Engineer: The target is a DUF11 domain-containing protein from a Bacteroidota bacterium, possibly just one domain of it.

Target sequence: MSQTVRVLGAGVGLLLVGAGCKREKKDAATDAGHGAVTTVEVLLTQGPDSVRGRYKDPDGPGGRPPTIDTLHPRPGVMYTYTLRVLNESGNPVEDLTAVITQEEKNTHRFFLLPQPDSLAQITPTDSDDLGRPVGAKGTWKQGPDTLPTGTVRIVLKHYLSPSDKNFGLERGSTDLDVTLPVQIRL

Starting minibinder: QPPPPQFRLDRVSDADLEEIAAFAPAGERAEFRKIFRQLPRGYVREVLAFLRANPDAAPAVFEEARRLFQ

Modelled complex:
Amino acid sequence: MSQTVRVLGAGVGLLLVGAGCKREKKDAATDAGHGAVTTVEVLLTQGPDSVRGRYKDPDGPGGRPPTIDTLHPRPGVMYTYTLRVLNESGNPVEDLTAVITQEEKNTHRFFLLPQPDSLAQITPTDSDDLGRPVGAKGTWKQGPDTLPTGTVRIVLKHYLSPSDKNFGLERGSTDLDVTLPVQIRL
Amino acid sequence: QPPPPQFRLDRVSDADLEEIAAFAPAGERAEFRKIFRQLPRGYVREVLAFLRANPDAAPAVFEEARRLFQ
Repeated sequence: MSQTVRVLGAGVGLLLVGAGCKREKKDAATDAGHGAVTTVEVLLTQGPDSVRGRYKDPDGPGGRPPTIDTLHPRPGVMYTYTLRVLNESGNPVEDLTAVITQEEKNTHRFFLLPQPDSLAQITPTDSDDLGRPVGAKGTWKQGPDTLPTGTVRIVLKHYLSPSDKNFGLERGSTDLDVTLPVQIRL
Repeated sequence: QPPPPQFRLDRVSDADLEEIAAFAPAGERAEFRKIFRQLPRGYVREVLAFLRANPDAAPAVFEEARRLFQ
């Protein structure tokens, strides 16, 4: 029983055989153009107020350094946040967010990690089919201006199965890991 | 030295998705396209490589994939 069962186990979840995903060369050139990301956007809104910041790296590793906006939220405000994931290298711009949040939501999760922890209280409000967060939208309660400077780290995890998503940051490969500065506006 | 952030979605290519689904019975191909598009690309490529070499294993492979997505 058989080569099939052993390879399937390896193929389906028991062996993360280079799920760090560098295995053979990947002719990444062709695949990198498909699914490549240039931009992660954070949008905070409350009524007519909006705060936007983008992490842009169109050249990828080894190219020019990324362009990183600083977020300037007002202290104490309860924002709604939304994330967008874009490939702006082509025309038209490819918005990859809906793919993640609709077709692939049961195996993906965004984490928004403020540093220090008290910088903001960030809570997803979207859900996958199994009731777990996707993390592409939610609430962002901005902390007070007594600690006006910090960062938010945005991580997108991709899991080998829906059940692995229950383990949060401890499992899955990492598709995105970017950090934006935050300076609370007085 | 931590590696720089990797800016890519780890998505299965459309070509690989169609090829792996073709190992399924015609009436089940849409189901398995939905399943395999959700998995990391490297993993699907491993499964594809296995199926190319072992096409008679396809029913067992697809049954396991279905089980993971219950």

Analyst: All structures and binding effects here are predictions from modelled interfaces, not measurements.

Engineer: What does Q to G at position 6 of the binder do?

Analyst: It is predicted to diminish binding. This loop glutamine only grazes target P61, D175 and L176, yet with glycine no reliable pose emerges. The added flexibility may unsettle the loop, and Q6 stays.

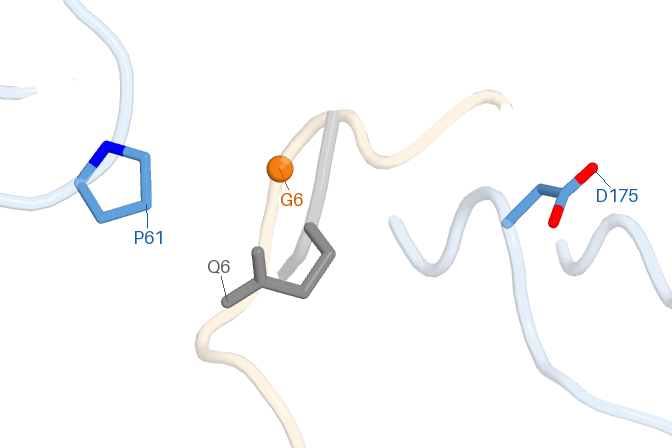
Q to G at position 6, overlaid on the earlier pose near target P61 and D175, with the old side chain gray, the new orange and target residues blue. Throughout, dashed lines are the polar contacts of just the one model drawn; only those that persist from model to model count as bonds in the text.

Engineer: And L to F at position 68?

Analyst: The predicted effect is negative. The leucine, in helix 4, lightly touches target S161 and P162. Phenylalanine gives no dependable pose, perhaps because its rigid ring fits poorly there, so leucine remains.

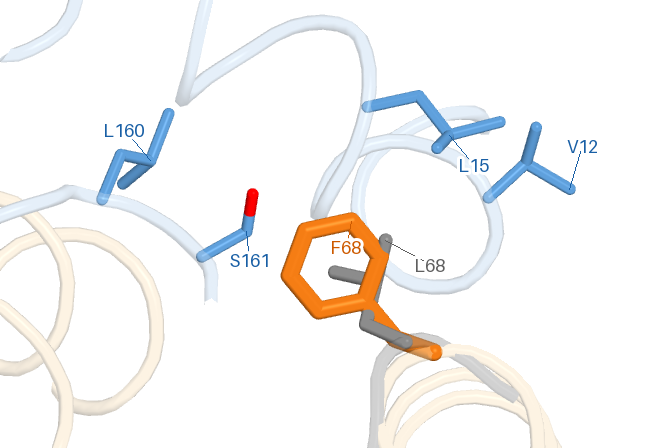
L to F at position 68, near target L160 and S161.

Engineer: What about E to D at position 46?

Analyst: That variant is predicted to bind more weakly and is dropped. The helix 3 glutamate rests against target V17, while aspartate leaves the pose uncertain. The charge is unchanged, so shorter reach or poorer helix formation may be responsible.

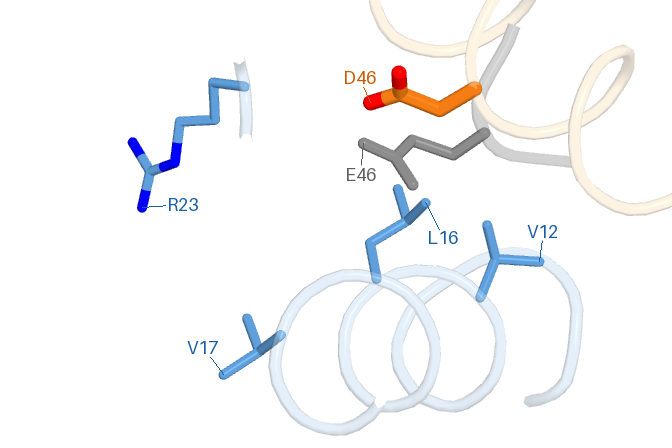
E to D at position 46, near target L16, V17 and R23.

Engineer: How does E to Y at position 64 fare?

Analyst: Predicted binding is about the same. In helix 4, tyrosine keeps glutamate's contact with target L8 and adds V12, while binder Y43 picks up target L16. The extra hydrophobic contact brings no clear benefit, so the parent sequence stands.

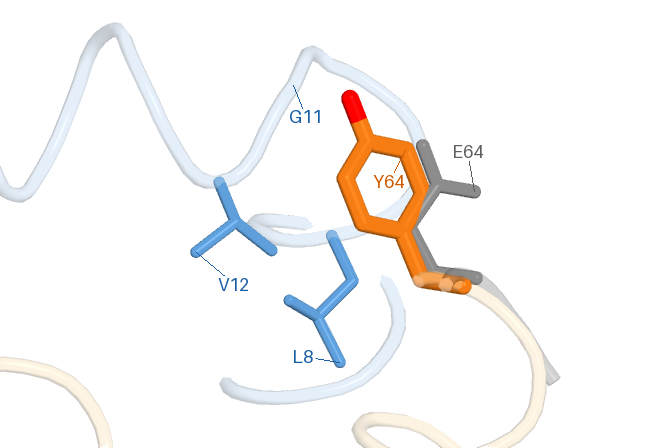
E to Y at position 64, near target L8, G11 and V12.

Engineer: What happens with L to M at position 39?

Analyst: It is predicted to boost binding, and this becomes the parent sequence. Either side chain at this loop position only brushes target H158 and L160, but binder L68 now lies against target S161. Flexible methionine may let the binder settle better, though its own contacts don't explain the gain.

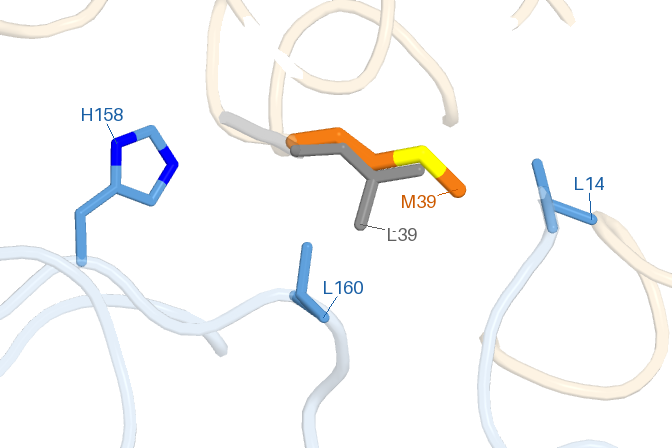
L to M at position 39, near target L14, H158 and L160.

Engineer: And next door, P to H at position 40?

Analyst: The predicted effect is strongly negative, so proline stays. Its ring sits against target H158, Y159 and L160, and histidine yields no credible pose. Proline probably both fits this patch and stiffens the loop leading into helix 3.

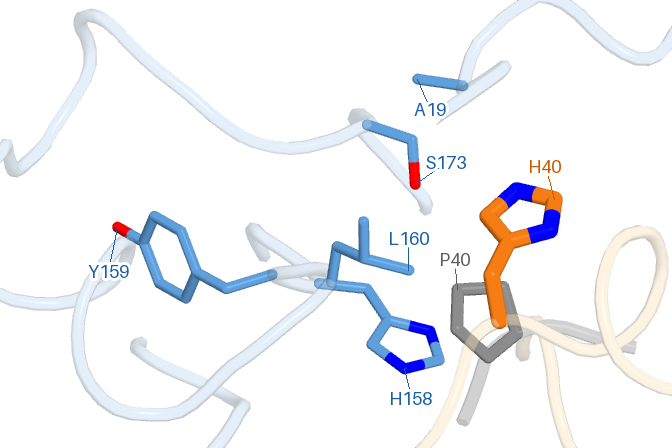
P to H at position 40, near target H158, Y159 and L160.

Engineer: What does F to W at position 36 give?

Analyst: A variant predicted to bind far more weakly, which is discarded. F36, in helix 2, has no consistent target contact, yet tryptophan leaves no trustworthy pose. The larger ring might disturb the binder's own packing.

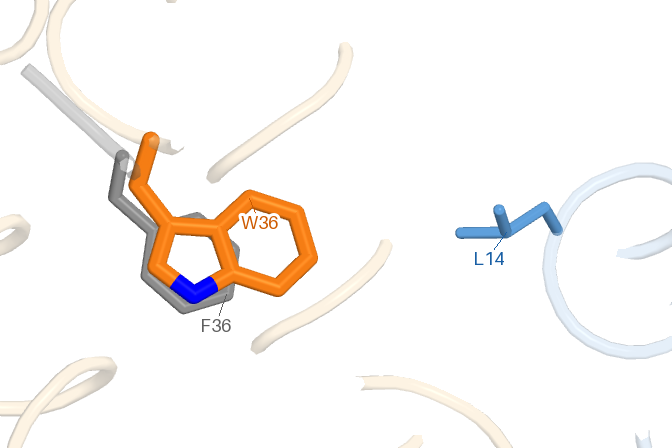
F to W at position 36, near target L14.

Engineer: How about P to M at position 40?

Analyst: This is predicted to diminish binding sharply and is set aside. Proline's fit against target H158, Y159 and L160 gives way to an unresolved pose, suggesting that a hydrophobic side chain alone is not enough.

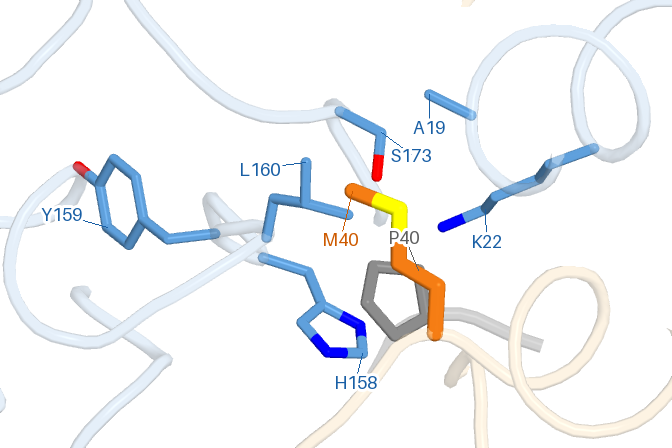
P to M at position 40, near target H158, Y159 and L160.

Engineer: What about Q to G at position 6, now with M39 present?

Analyst: The predicted effect is again negative, and glutamine is retained. Q6 skims target K25 and T174 through L176. Glycine forms a backbone hydrogen bond with target D177, and binder M39 gains one to target H158, but binder L9 loses its backbone bond with target G35. A looser loop may be trading away a useful anchor.

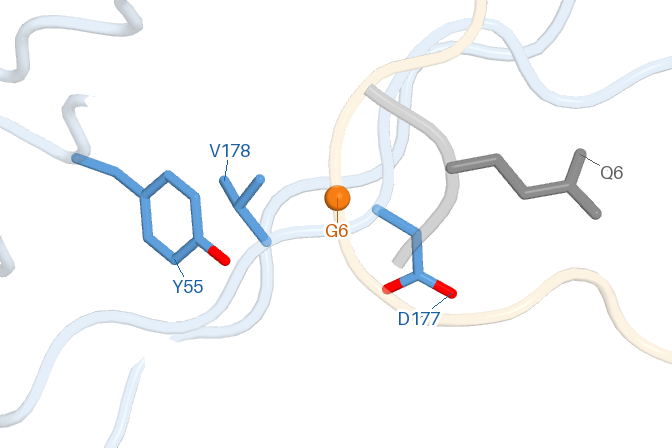
Q to G at position 6, with the old binder overlaid on the new pose near target Y55, D177 and V178.

Engineer: And F to I at position 7?

Analyst: It is predicted to bind more weakly, so F7 remains. This loop phenylalanine contacts target V37, T38, V40, Y55, D57, L176 and V178, and pairs its backbone with V37. Isoleucine loses V40 and both links to V37, despite gains for binder Q6, L9 and R37. Its short, branched shape may suit this largely hydrophobic site poorly.

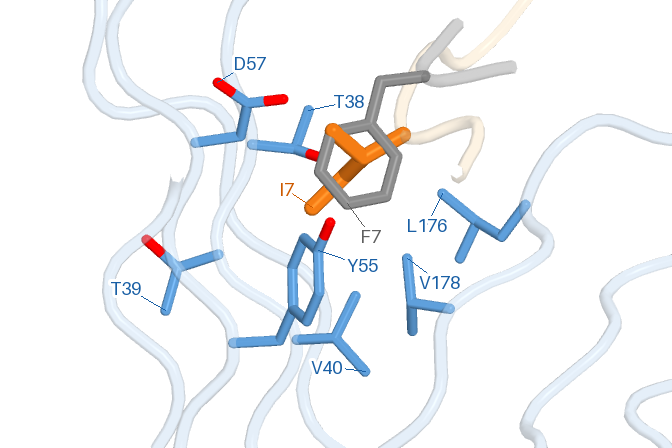
F to I at position 7, near target T38, V40, Y55, L176 and V178.

Engineer: What comes of R to N at position 8?

Analyst: The replacement is predicted to diminish binding and is not kept. The loop arginine lies loosely along target D31, G35 through V37, D175 and L176. Asparagine pairs its backbone with D175, but the pose shifts and binder L9 loses its bond with target G35. Contacts gained elsewhere apparently don't compensate, and a positive charge may suit these acidic neighbors.

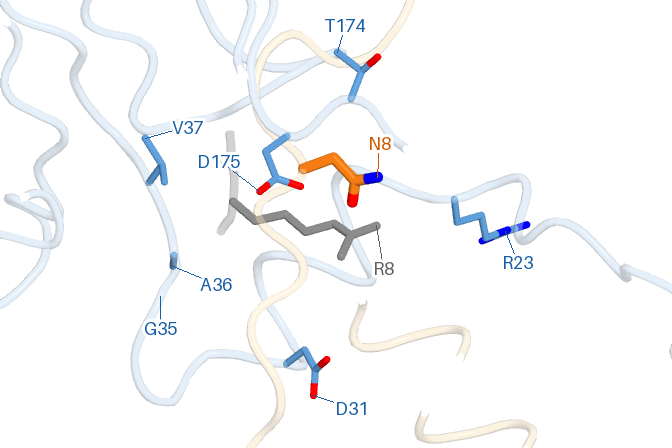
R to N at position 8, near target D31, G35 and D175.

Engineer: How does P to M at position 5 do?

Analyst: Much weaker binding is predicted, so P5 stays. This loop proline nestles against target Y55, D177 and V178. With methionine the binder shifts, and the residue merely grazes target D57 and D177. The rigid ring likely holds this segment in place.

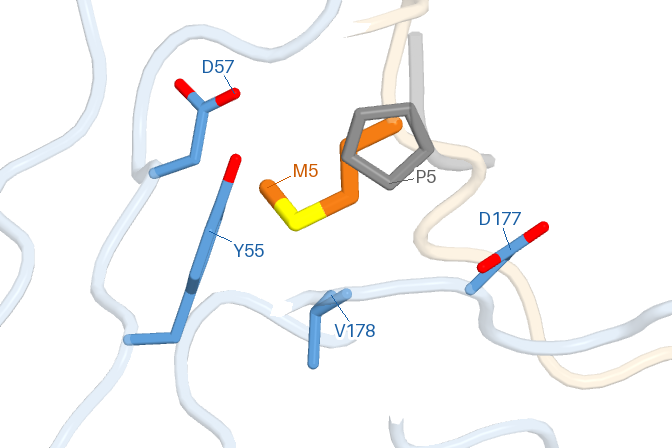
P to M at position 5, near target Y55, D177 and V178.

Engineer: And D to S at position 10?

Analyst: It is predicted to bind far more tightly and becomes the parent sequence. The loop aspartate makes a backbone hydrogen bond to target D175 but puts a negative charge beside it. Serine keeps that bond and adds side-chain hydrogen bonds to target H158 and D175, plausibly turning repulsion into attraction. Binder Q6 and S13 also gain backbone bonds to target D177 and H34, respectively.

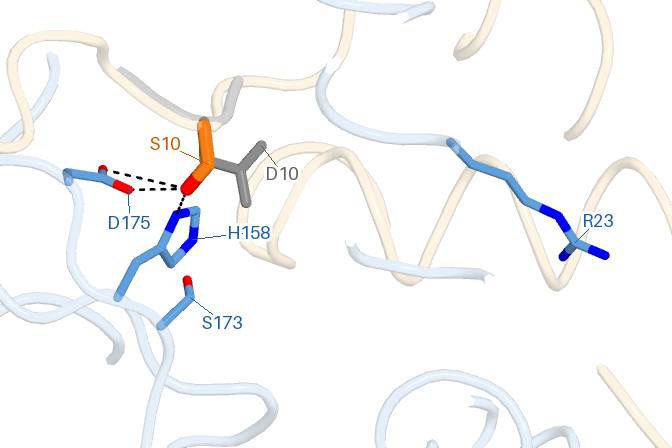
D to S at position 10, near target H158, S173 and D175.

Engineer: What about P to E at position 40?

Analyst: The predicted effect is heavily negative, and proline is kept. No convincing pose forms with glutamate, which offers neither a compact ring for target H158, Y159 and L160 nor proline's backbone restraint.

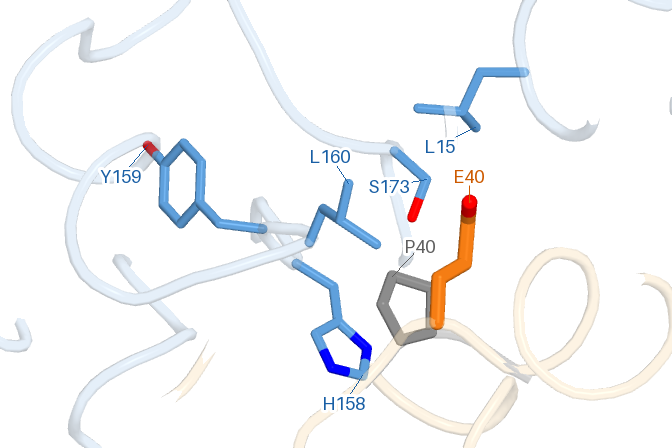
P to E at position 40, overlaid on the earlier pose near target H158, Y159 and L160.

Engineer: What does Q to H at position 38 do?

Analyst: It is predicted to diminish binding greatly, so Q38 remains. This helix 2 residue hydrogen-bonds through its backbone to target T107 and H158, and histidine leaves the pose in doubt. It has the same backbone, so its ring may prevent the close approach those bonds need.

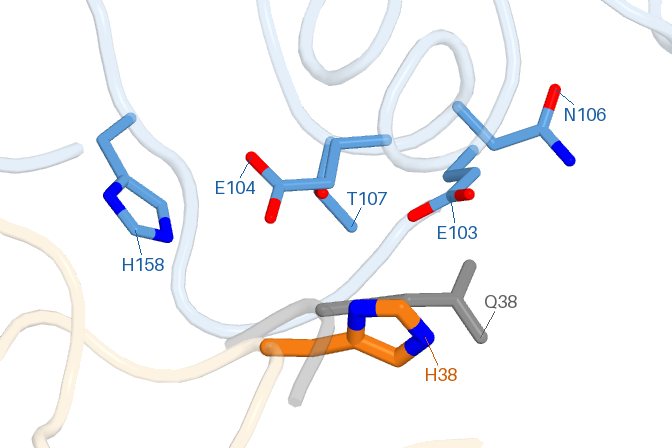
Q to H at position 38, near target E104, T107 and H158.

Engineer: And F to M at position 7?

Analyst: This one is predicted to bind more tightly and is carried forward. Methionine keeps target V37, T38, T39, Y55 and V178, gives up V40 and D57, and switches its backbone bond from D175 to V37. Binder L9 gains target L176, while binder S13 loses its bond to target H34. An unbranched, flexible chain may adapt here better than isoleucine, though that step lacked S10.

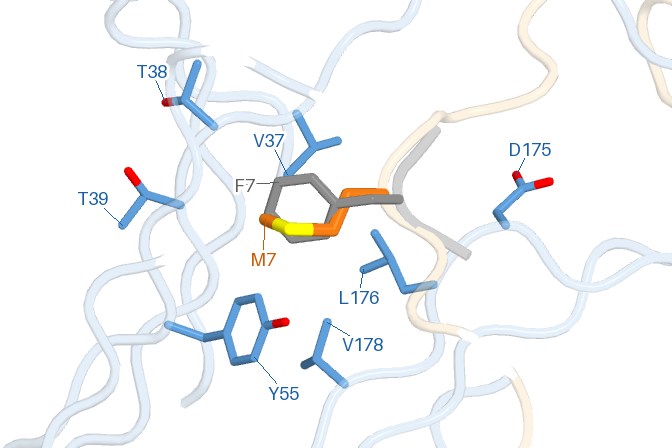
F to M at position 7, near target V37, T38, Y55 and V178.

Engineer: How about P to T at position 40?

Analyst: It is predicted to bind much more weakly and is dropped. Threonine holds target H158 but loses Y159 and L160. Binder Q6, M39 and Y43 gain contacts, yet binder M7 loses its bond with target V37, and binder R8 its bonds to target D31 and H34. Losing proline's shape seems to disturb distant parts of the interface too.

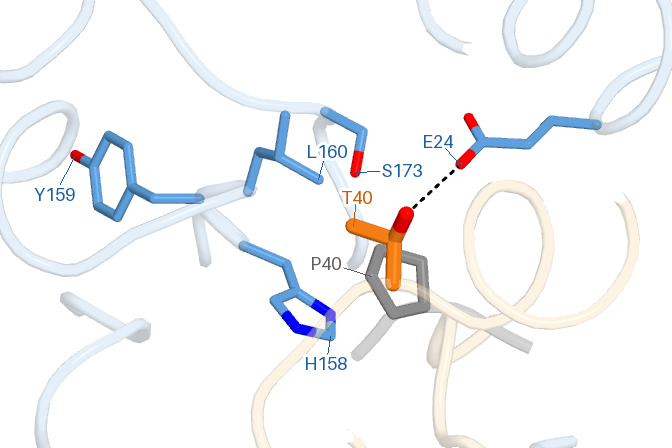
P to T at position 40, near target H158, Y159 and L160.

Engineer: Which design comes out best overall?

Analyst: The one combining L to M at position 39, D to S at position 10 and F to M at position 7. It has a confidently modelled interface and is predicted to bind far more tightly than the start.

Its sequence: QPPPPQMRLSRVSDADLEEIAAFAPAGERAEFRKIFRQMPRGYVREVLAFLRANPDAAPAVFEEARRLFQ

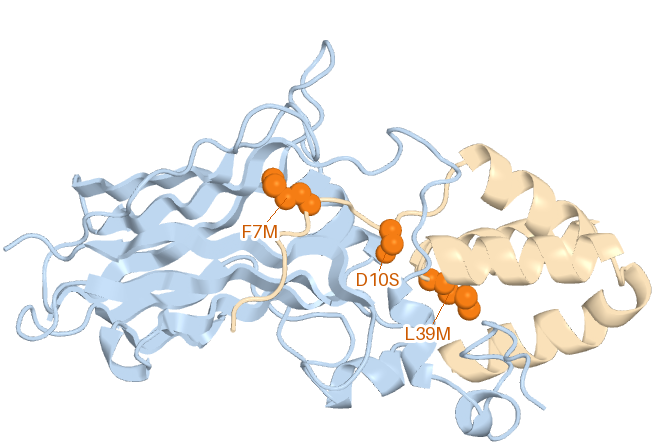
The whole final complex, with the target pale blue, the binder pale orange and the changed side chains as orange spheres.

Engineer: So what does this target want from a binder?

Analyst: The predictions favor a binder loop, positions 6 to 11, whose backbone bonds to target H34, G35, V37, D175 and D177. Position 7 favors a flexible hydrophobic side chain against target Y55 and V178, and position 10 a small, neutral hydrogen bonder for target H158 and D175. Binder L9 meets target L96 and I100, while R11, R37 and R45 form salt bridges with acidic target residues, though none of these is varied.

Around target H158 to L160, the predictions favor glutamine at binder position 38, methionine at 39 and, above all, proline at 40. They also favor keeping binder P5, Q6, R8 and E46. They argue against a negative charge beside target D175, glycine at 6, isoleucine at 7, and bulkier side chains at 36 or 68.